The starting design is an antibody Fv directed at a DUF3574 domain-containing protein from Niabella.

Target: MAVPKQIAAVMMAVALLAGCATTQRTDLYFGRNIPGGGQVTEQQWKAFSDSILTPAFSGGYTETDAQGKWLDPGIGKTITEDTKVVTVIGKRSAKRNKQLNRVTEAYINRFNQQAVLRVDGKVRQWFIMKKAIN

Starting design: VH: QVQLVQSGAEVKKPGSSVKVSCKASGYTFEFYNTHWVRQAPGQGLEWMGWIFAHDDTTQYNEKFKGRVTITADKSTSTAYMELSSLRSEDTAVYYCARLSPLGSYWGQGTTVTVSS VL: DIQMTQSPSSLSASVGDRVTITCKASQNIRSRFAWYQQKPGKAPKSLISSASTLQSGVPSRFSGSGSGTDFTLTISSLQPEDFATYFCQQGYSQRRTFGQGTKVEIK

Modelled complex:
């Protein structure tokens, strides 16, 4: 039995739509320098992550300690800033994007930040399971 | 639309307290610092403090420390400023404001008059 | 606290004049700086954020410049609705401070 052209076109259209709901990795770069004084402390970060990040990304996220570095053209020196990198992996959706925007907005306003760098990438994810032997 | 609506004018006697409310709408209130700023007649603007309503973190201008208390109610999106032990020099217009790095929004102001 | 010193404290000008108001910060605040306009009986209105970014609905005759410690508000051609008091504000510290204001009056 041959597959009609209309069924083949529908299956290709469904595949294209399914491709639009792909798994997305988002990295958020939370710089810890507070303009006008000090840094976001570990206690302040813990409070922010526990009360704002965890509820927004209840399926899980990863934190990484890092250092941001750049050249300040005004003074000709390398700036180093302690940074929390938050990685969130999940299916792309309007709801997920809204949560990413809300948590970055909260950080910017709470800690007087100018911006939070967001980097998105398309990824594949799967869990590697214990394989039965024999 | 972002909007901050304050409670009405108050006339108070020296030694008493005043509590001004500021109801926010059009944004996620608890994720922004709400600032309180006052302006005495013919004078400039004087920052009093802020609250981050999500966790009730506050910071105060030390000039007012001990007399000012800033609180918030997340469920009603309302910030409050209470000033105690009022003096005649506390006569001013009191503003709540969202003073974010990308722009600011102000309440309409609340006139507090302290007189015998 | 970061002190903001505004000058002049007042000025008289005619419609069509170019008006310049300056503000000096007591320390480097980068571009974490704003200008406000205030008319009698009204709340301050945001004109400029981040030292030079015009706020929505603000006429292009307003411009801001500067970074670090020295900041300038310029009105290229003064209009009747521009007679008001202007305030600078530093947003570098979470503890906001304001300049004392500049009253722009009709000559």
């Amino acid at each position: 039995m041959a597959v009609p052209k209309q069924i083949a076109a529908v299956m290709m259209a469904v595949a294209l739509l399914a491709g639009c709901a792909t798994t997305q990795r988002t990295d958020l770069y939370f710089g810890r320098n507070i303009p006008g004084g000090g840094q976001v402390t570990e206690q302040q970060w813990k409070a922010f992550s526990d009360s704002i990040l965890t509820p927004a990304f209840s399926g899980g996220y990863t934190e990484t300690d890092a250092q941001g570095k750049w050249l300040d053209p005004g003074i000709g020196k390398t700036i180093t800033e302690d940074t929390k990198v938050v990685t969130v992996i999940g299916k792309r959706s309007a709801k997920r994007n809204k949560q990413l925007n809300r948590v970055t907005e909260a950080y910017i306003n709470r800690f007087n930040q100018q911006a939070v760098l967001r980097v998105d990438g398309k990824v594949r994810q799967w869990f590697i399971m214990k394989k039965a032997i024999n | 639309q972002v909007q901050l609506v304050q409670s009405g004018a108050e006339v108070k006697k020296p030694g008493s307290s005043v509590k001004v409310s500021c109801k926010a709408s059009g944004y996620t209130f608890e994720f922004y610092n709400t600032h309180w700023v006052r302006q005495a007649p013919g004078q400039g603007l004087e920052w009093m403090g802020w609250i981050f309503a999500h966790d009730d973190t506050t910071q105060y201008n030390e000039k007012f420390k001990g007399r000012v208390t800033i609180t918030a109610d997340k469920s009603t999106s309302t910030a409050y400023m209470e000033l105690s032990s009022l003096r005649s020099e506390d006569t001013a217009v009191y503003y709540c404001a969202r003073l974010s790095p990308l722009g600011s929004y102000w309440g309409q102001g609340t006139t507090v008059t302290v007189s015998s | 606290d970061i002190q903001m010193t505004q000058s002049p404290s007042s000025l008289s000008a005619s419609v069509g004049d170019r008006v310049t108001i300056t503000c000096k910060a007591s320390q480097n605040i980068r571009s974490r700086f704003a200008w406000y306009q205030q008319k009698p009986g009204k709340a301050p209105k945001s004109l400029i954020s981040s030292a030079s970014t015009l706020q929505s609905g603000v006429p292009s005759r307003f411009s801001g410049s500067g970074s670090g410690t020295d900041f300038t508000l310029t009105i290229s051609s003064l209009q009747p609705e521009d007679f008001a008091t202007y305030f600078c504000q530093q947003g570098y510290s979470q503890r906001r401070t304001f300049g004392q204001g500049t009253k722009v009056e009709i000559k």

All structures and outcomes here come from computation, not from an assay. Binder residues are marked VH or VL, the others belong to the target, and numbering is sequential along each chain.

The VH loops lie against the target's helices: VH Phe31, Phe52 and His54 gather around Ile52, while VH Tyr32 meets Glu105 and Asn109. The VL side mostly engages loops, covering Pro35 and Gly36 and surrounding Asn112 with hydrogen bonds. This design is the first running best.

Which is predicted to bind more strongly, VL Y92V or the running best?

Result: The running best, by a wide margin. In CDR-L3, VL Tyr92 rests against Pro35 and Gly36, and its backbone hydrogen-bonds to Asn112. Valine keeps that bond and the Pro35 contact but no longer reaches Gly36, suggesting that a broad ring covers this loop better.

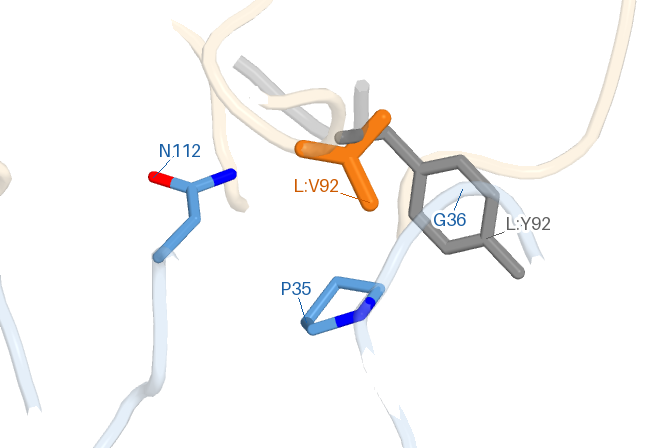
VL Y92V, with the old side chain gray, the new one orange, and target Pro35, Gly36 and Asn112 blue. Only one of the repeated predictions is pictured each time, with dashes for its possible hydrogen bonds; the text follows the consensus of the predictions, so the two can differ.

Does predicted binding drop with VH N33Y?

Result: No, it holds steady. In CDR-H1, asparagine hydrogen-bonds to the Asn109 backbone. Tyrosine instead leans on Asn109 and Arg110 and hydrogen-bonds to the latter. Meanwhile, VL Gln94 and VL Arg96 lose hydrogen bonds, which may cancel the gain. The mutation is not kept.

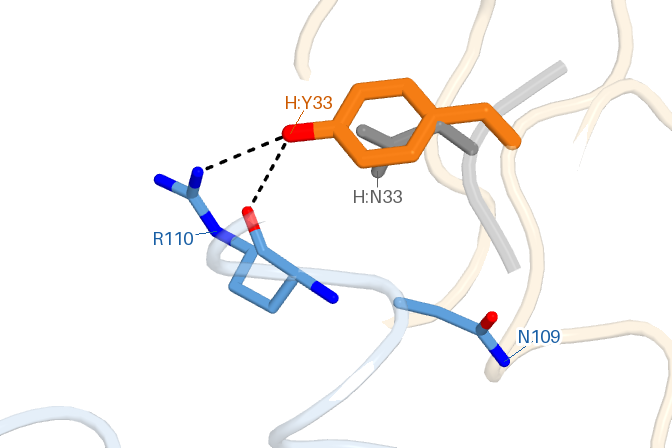
VH N33Y beside target Asn109 and Arg110.

Which way does modelled affinity move with VH T28E+Y32F?

Result: Upward. In CDR-H1, VH Thr28 only grazes Arg102, whereas the longer, negatively charged glutamate forms a salt bridge with it. VH Phe32 stays against Asn109 but gives up tyrosine's contact with Glu105, hydrogen bond included. The bridge is a plausible cause, though neither mutation is tested alone. Both enter the running best.

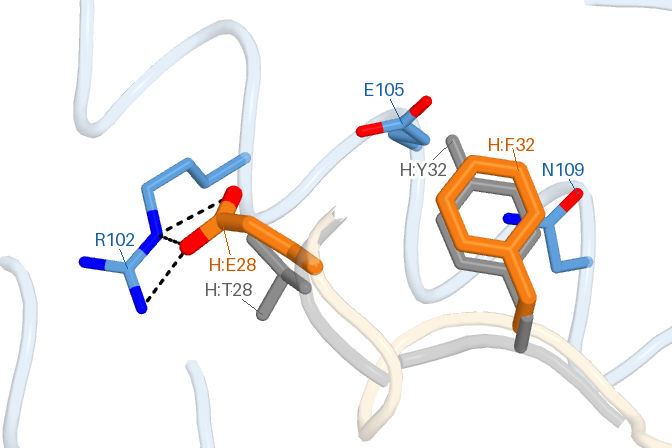
VH T28E+Y32F with target Arg102, Glu105 and Asn109.

Rank VL R32S against the running best: which is expected to bind more strongly?

Result: The running best. From CDR-L1, VL Arg32 hydrogen-bonds to the backbone and side chain of Asn112. The much shorter serine bonds to Gln114 instead, apparently a poor exchange, and VH Phe31 also loses contacts.

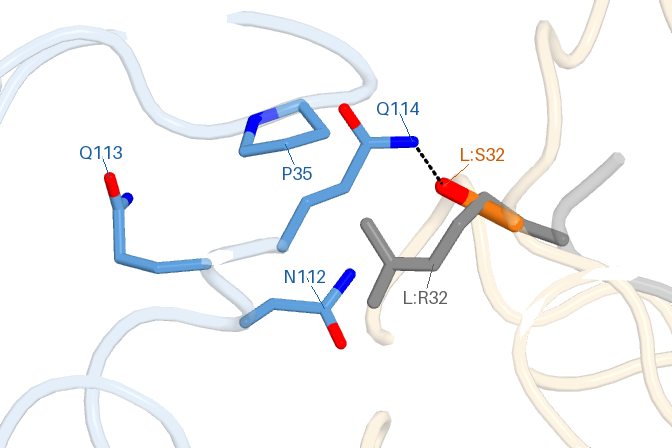
VL R32S with target Pro35, Asn112, Gln113 and Gln114.

With VL R32L, does computed binding drop?

Result: Yes, it drops. Leucine settles against Pro35 and Gln114, but its side chain cannot hydrogen-bond to Asn112, and VH Phe31 again loses contacts. With both a polar and a nonpolar replacement falling short, arginine's reach and hydrogen-bond donors seem to matter, and it stays.

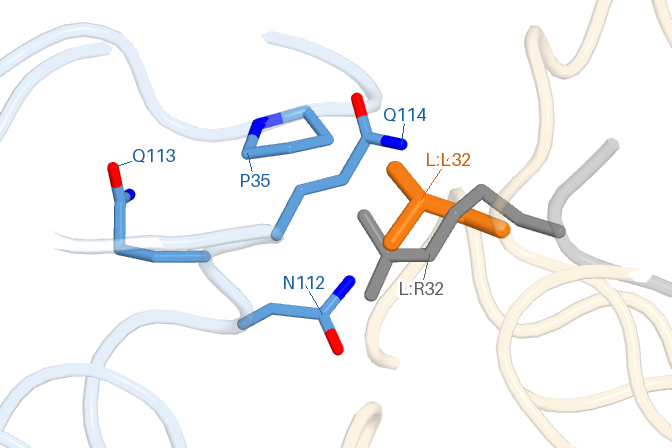
VL R32L with target Pro35, Asn112, Gln113 and Gln114.

In which direction does VL G91T move predicted affinity?

Result: Sharply downward. This CDR-L3 position keeps its backbone hydrogen bond to Asn112, but VL Arg32 loses its bond to that residue's side chain and now lies against Pro35 and Gln114. Threonine may disturb the arrangement around Asn112 indirectly. Glycine is retained.

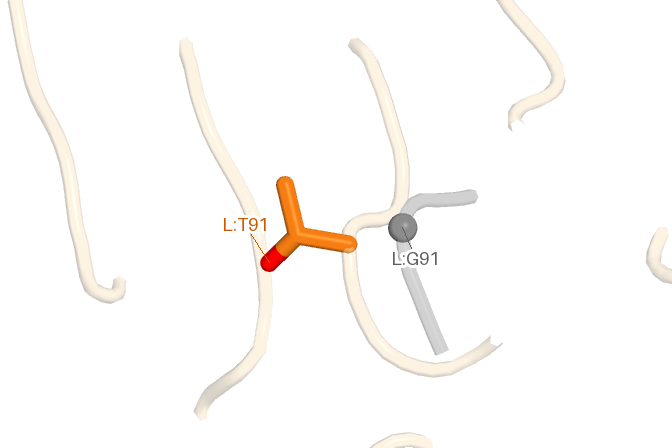
VL G91T, with no target residue near enough to be drawn.

Between VH T57D and the running best, which has the stronger predicted binding?

Result: Neither; they look equivalent. In CDR-H2, threonine already touches Arg110. Aspartate adds a salt bridge to it, as does nearby VH Asp55, while VH Asn33 loses its bond to Asn109. The cost of stripping water from these charges may offset their attraction. Threonine stays.

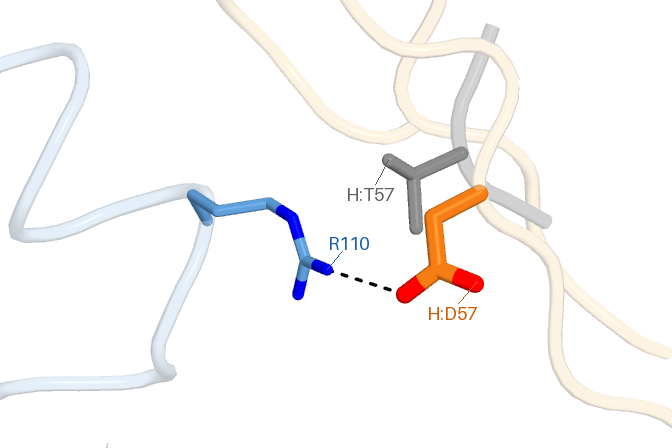
VH T57D next to target Arg110.

Judge VL Y92V+S93D: does modelled binding drop?

Result: Yes, steeply. In the running best, VL Tyr92 contacts Pro35, Gly36 and Asn112, which VL Ser93 only brushes. The new design cannot be placed reliably on the target, so its contacts offer no explanation. Valine alone was already costly, leaving aspartate's share unknown. Neither is kept.

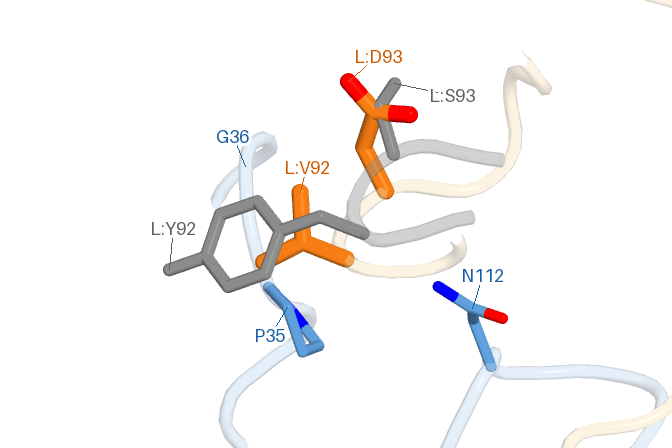
VL Y92V+S93D with target Pro35, Gly36 and Asn112.

Where does expected affinity go with VH F52V?

Result: Far downward. In the running best, this CDR-H2 ring spans Ala106 and Arg110, while valine reaches only Arg110. VH Phe31 and VH Asn33 also lose hydrogen bonds to Asn109. The large ring probably helps seat the neighbouring loop on the helix, and it is retained.

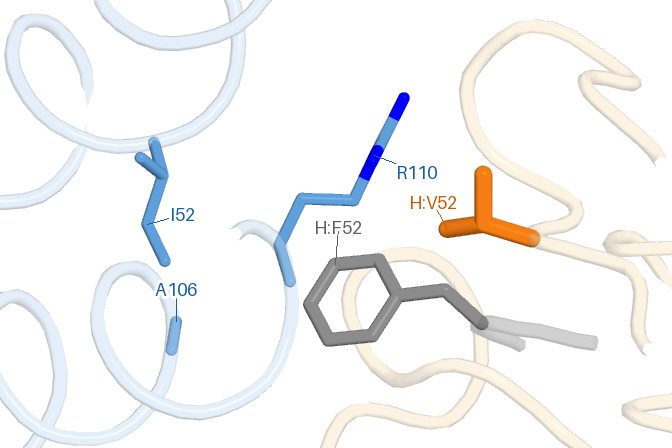
VH F52V with target Ile52, Ala106 and Arg110.

Set VH N33L against the running best: which is predicted to bind more tightly?

Result: The new design appears stronger. Leucine gives up asparagine's hydrogen bond to the Asn109 backbone and only skims that residue. Contacts also fade elsewhere, including the bond from VL Gly91 to Asn112, so the contacts do not explain the gain. VH Leu33 joins the running best.

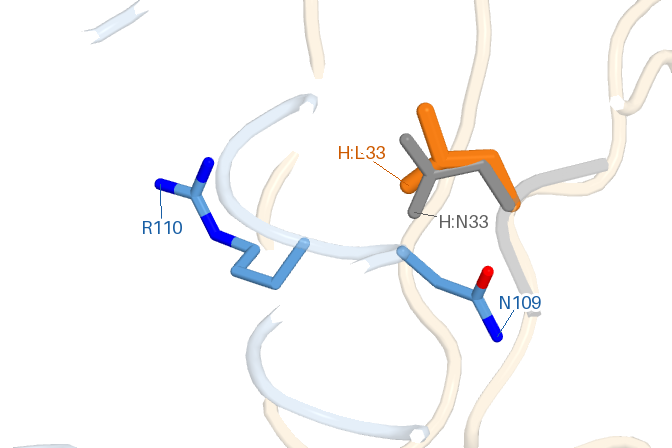
VH N33L beside target Asn109 and Arg110.

Does predicted binding fall with VH L33I + VL G91L?

Result: No, it holds level. VH Ile33, like leucine, scarcely meets Asn109, and it also grazes Arg110. VL Leu91, like glycine, has little contact with Asn112, while VL Arg96 gains a hydrogen bond there. A bulky residue can evidently fit at VL 91 in this setting, so size alone is unlikely to explain threonine's earlier cost. The pair is not carried forward.

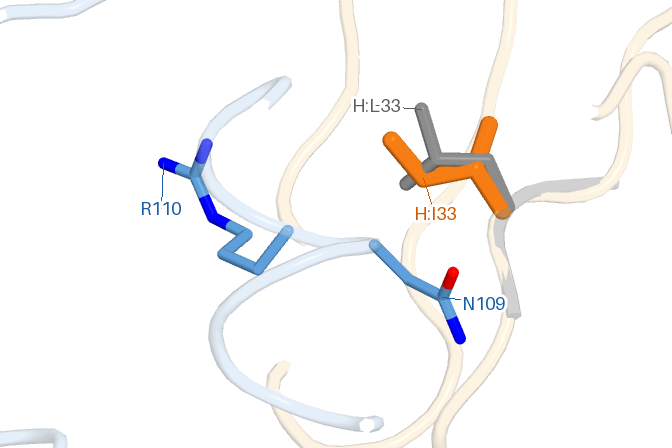
VH L33I beside target Asn109 and Arg110.

Which way does computed affinity shift with VH F31E+W50Q?

Result: Steeply downward. VH Phe31 nestles among Ile52, Arg102 and Ala106, with a backbone hydrogen bond to Asn109, while VH Trp50 in CDR-H2 hardly reaches Arg110. No dependable pose emerges for the new design. A charge may suit the partly nonpolar site of VH Phe31 poorly, but either mutation could be responsible. Both rings stay.

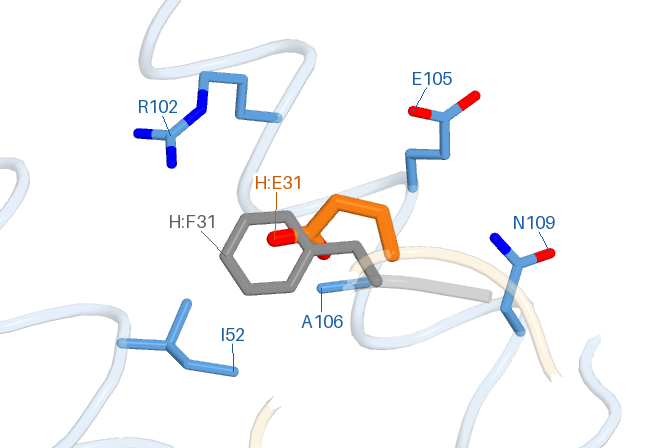
VH F31E laid onto the earlier design's pose, with target Ile52, Arg102, Glu105, Ala106 and Asn109.

Which ranks higher in predicted binding, VH E28Q+W50D or the running best?

Result: The running best, by far. Neutral VH Gln28 remains against Arg102 but trades the salt bridge for a hydrogen bond. VH Asp50 makes no lasting target contact, where tryptophan brushed Arg110. The tryptophan might support the binder's own loops, although this pair does not isolate its role.

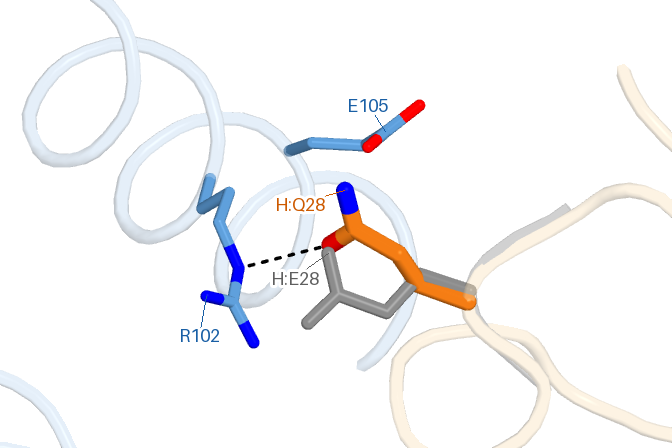
VH E28Q with target Arg102 and Glu105.

Does modelled binding drop with VH E28Q+T57F?

Result: Yes, it drops. VH Gln28 again replaces the Arg102 salt bridge with a hydrogen bond. VH Phe57 rests against Arg110, which threonine only grazes in the running best. Both designs with VH Gln28 fall, consistent with the charge mattering, but each carries another mutation. This pair is set aside too.

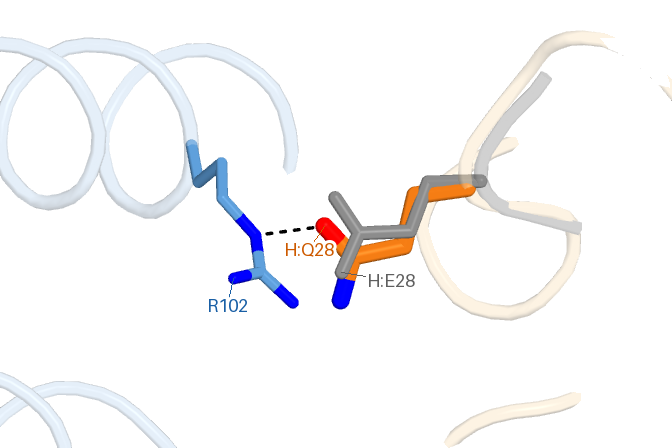
VH E28Q next to target Arg102.

The best design overall carries VH T28E+Y32F+N33L. It is predicted to bind far better than the start, with a confidently modelled interface.

Final design: VH: QVQLVQSGAEVKKPGSSVKVSCKASGYEFEFFLTHWVRQAPGQGLEWMGWIFAHDDTTQYNEKFKGRVTITADKSTSTAYMELSSLRSEDTAVYYCARLSPLGSYWGQGTTVTVSS VL: DIQMTQSPSSLSASVGDRVTITCKASQNIRSRFAWYQQKPGKAPKSLISSASTLQSGVPSRFSGSGSGTDFTLTISSLQPEDFATYFCQQGYSQRRTFGQGTKVEIK

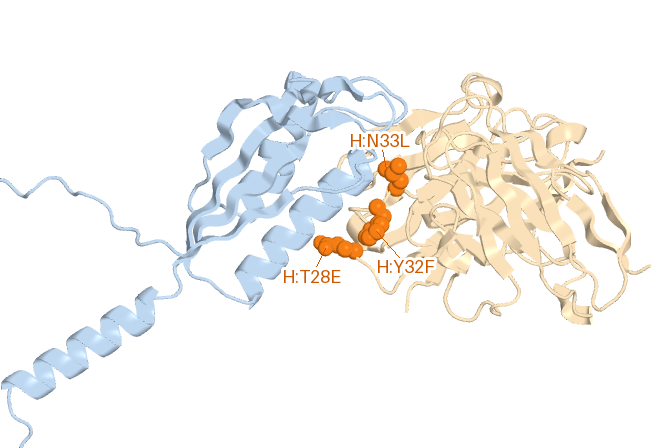
The final complex, with the target pale blue, the binder pale orange, and side chains that differ from the start as orange spheres.

Against this target's helices, the predictions favor aromatic rings at VH 31 and 52, with VH His54 beside Ser51 and Ile52. They also favor glutamate at VH 28, facing Arg102, together with phenylalanine at VH 32, and an aliphatic residue such as leucine at VH 33. Against the target's loops, they favor a broad ring at VL 92 over Pro35 and Gly36, and arginine at VL 32 to hydrogen-bond with Asn112.

They argue against shrinking VH Phe52, VL Tyr92 or VL Arg32, against threonine at VL 91 and, less certainly, against replacing VH Trp50 with a smaller polar residue. Extra bonds to Arg110 bring no predicted gain in these designs, so a new contact is best judged alongside what changes elsewhere in the interface.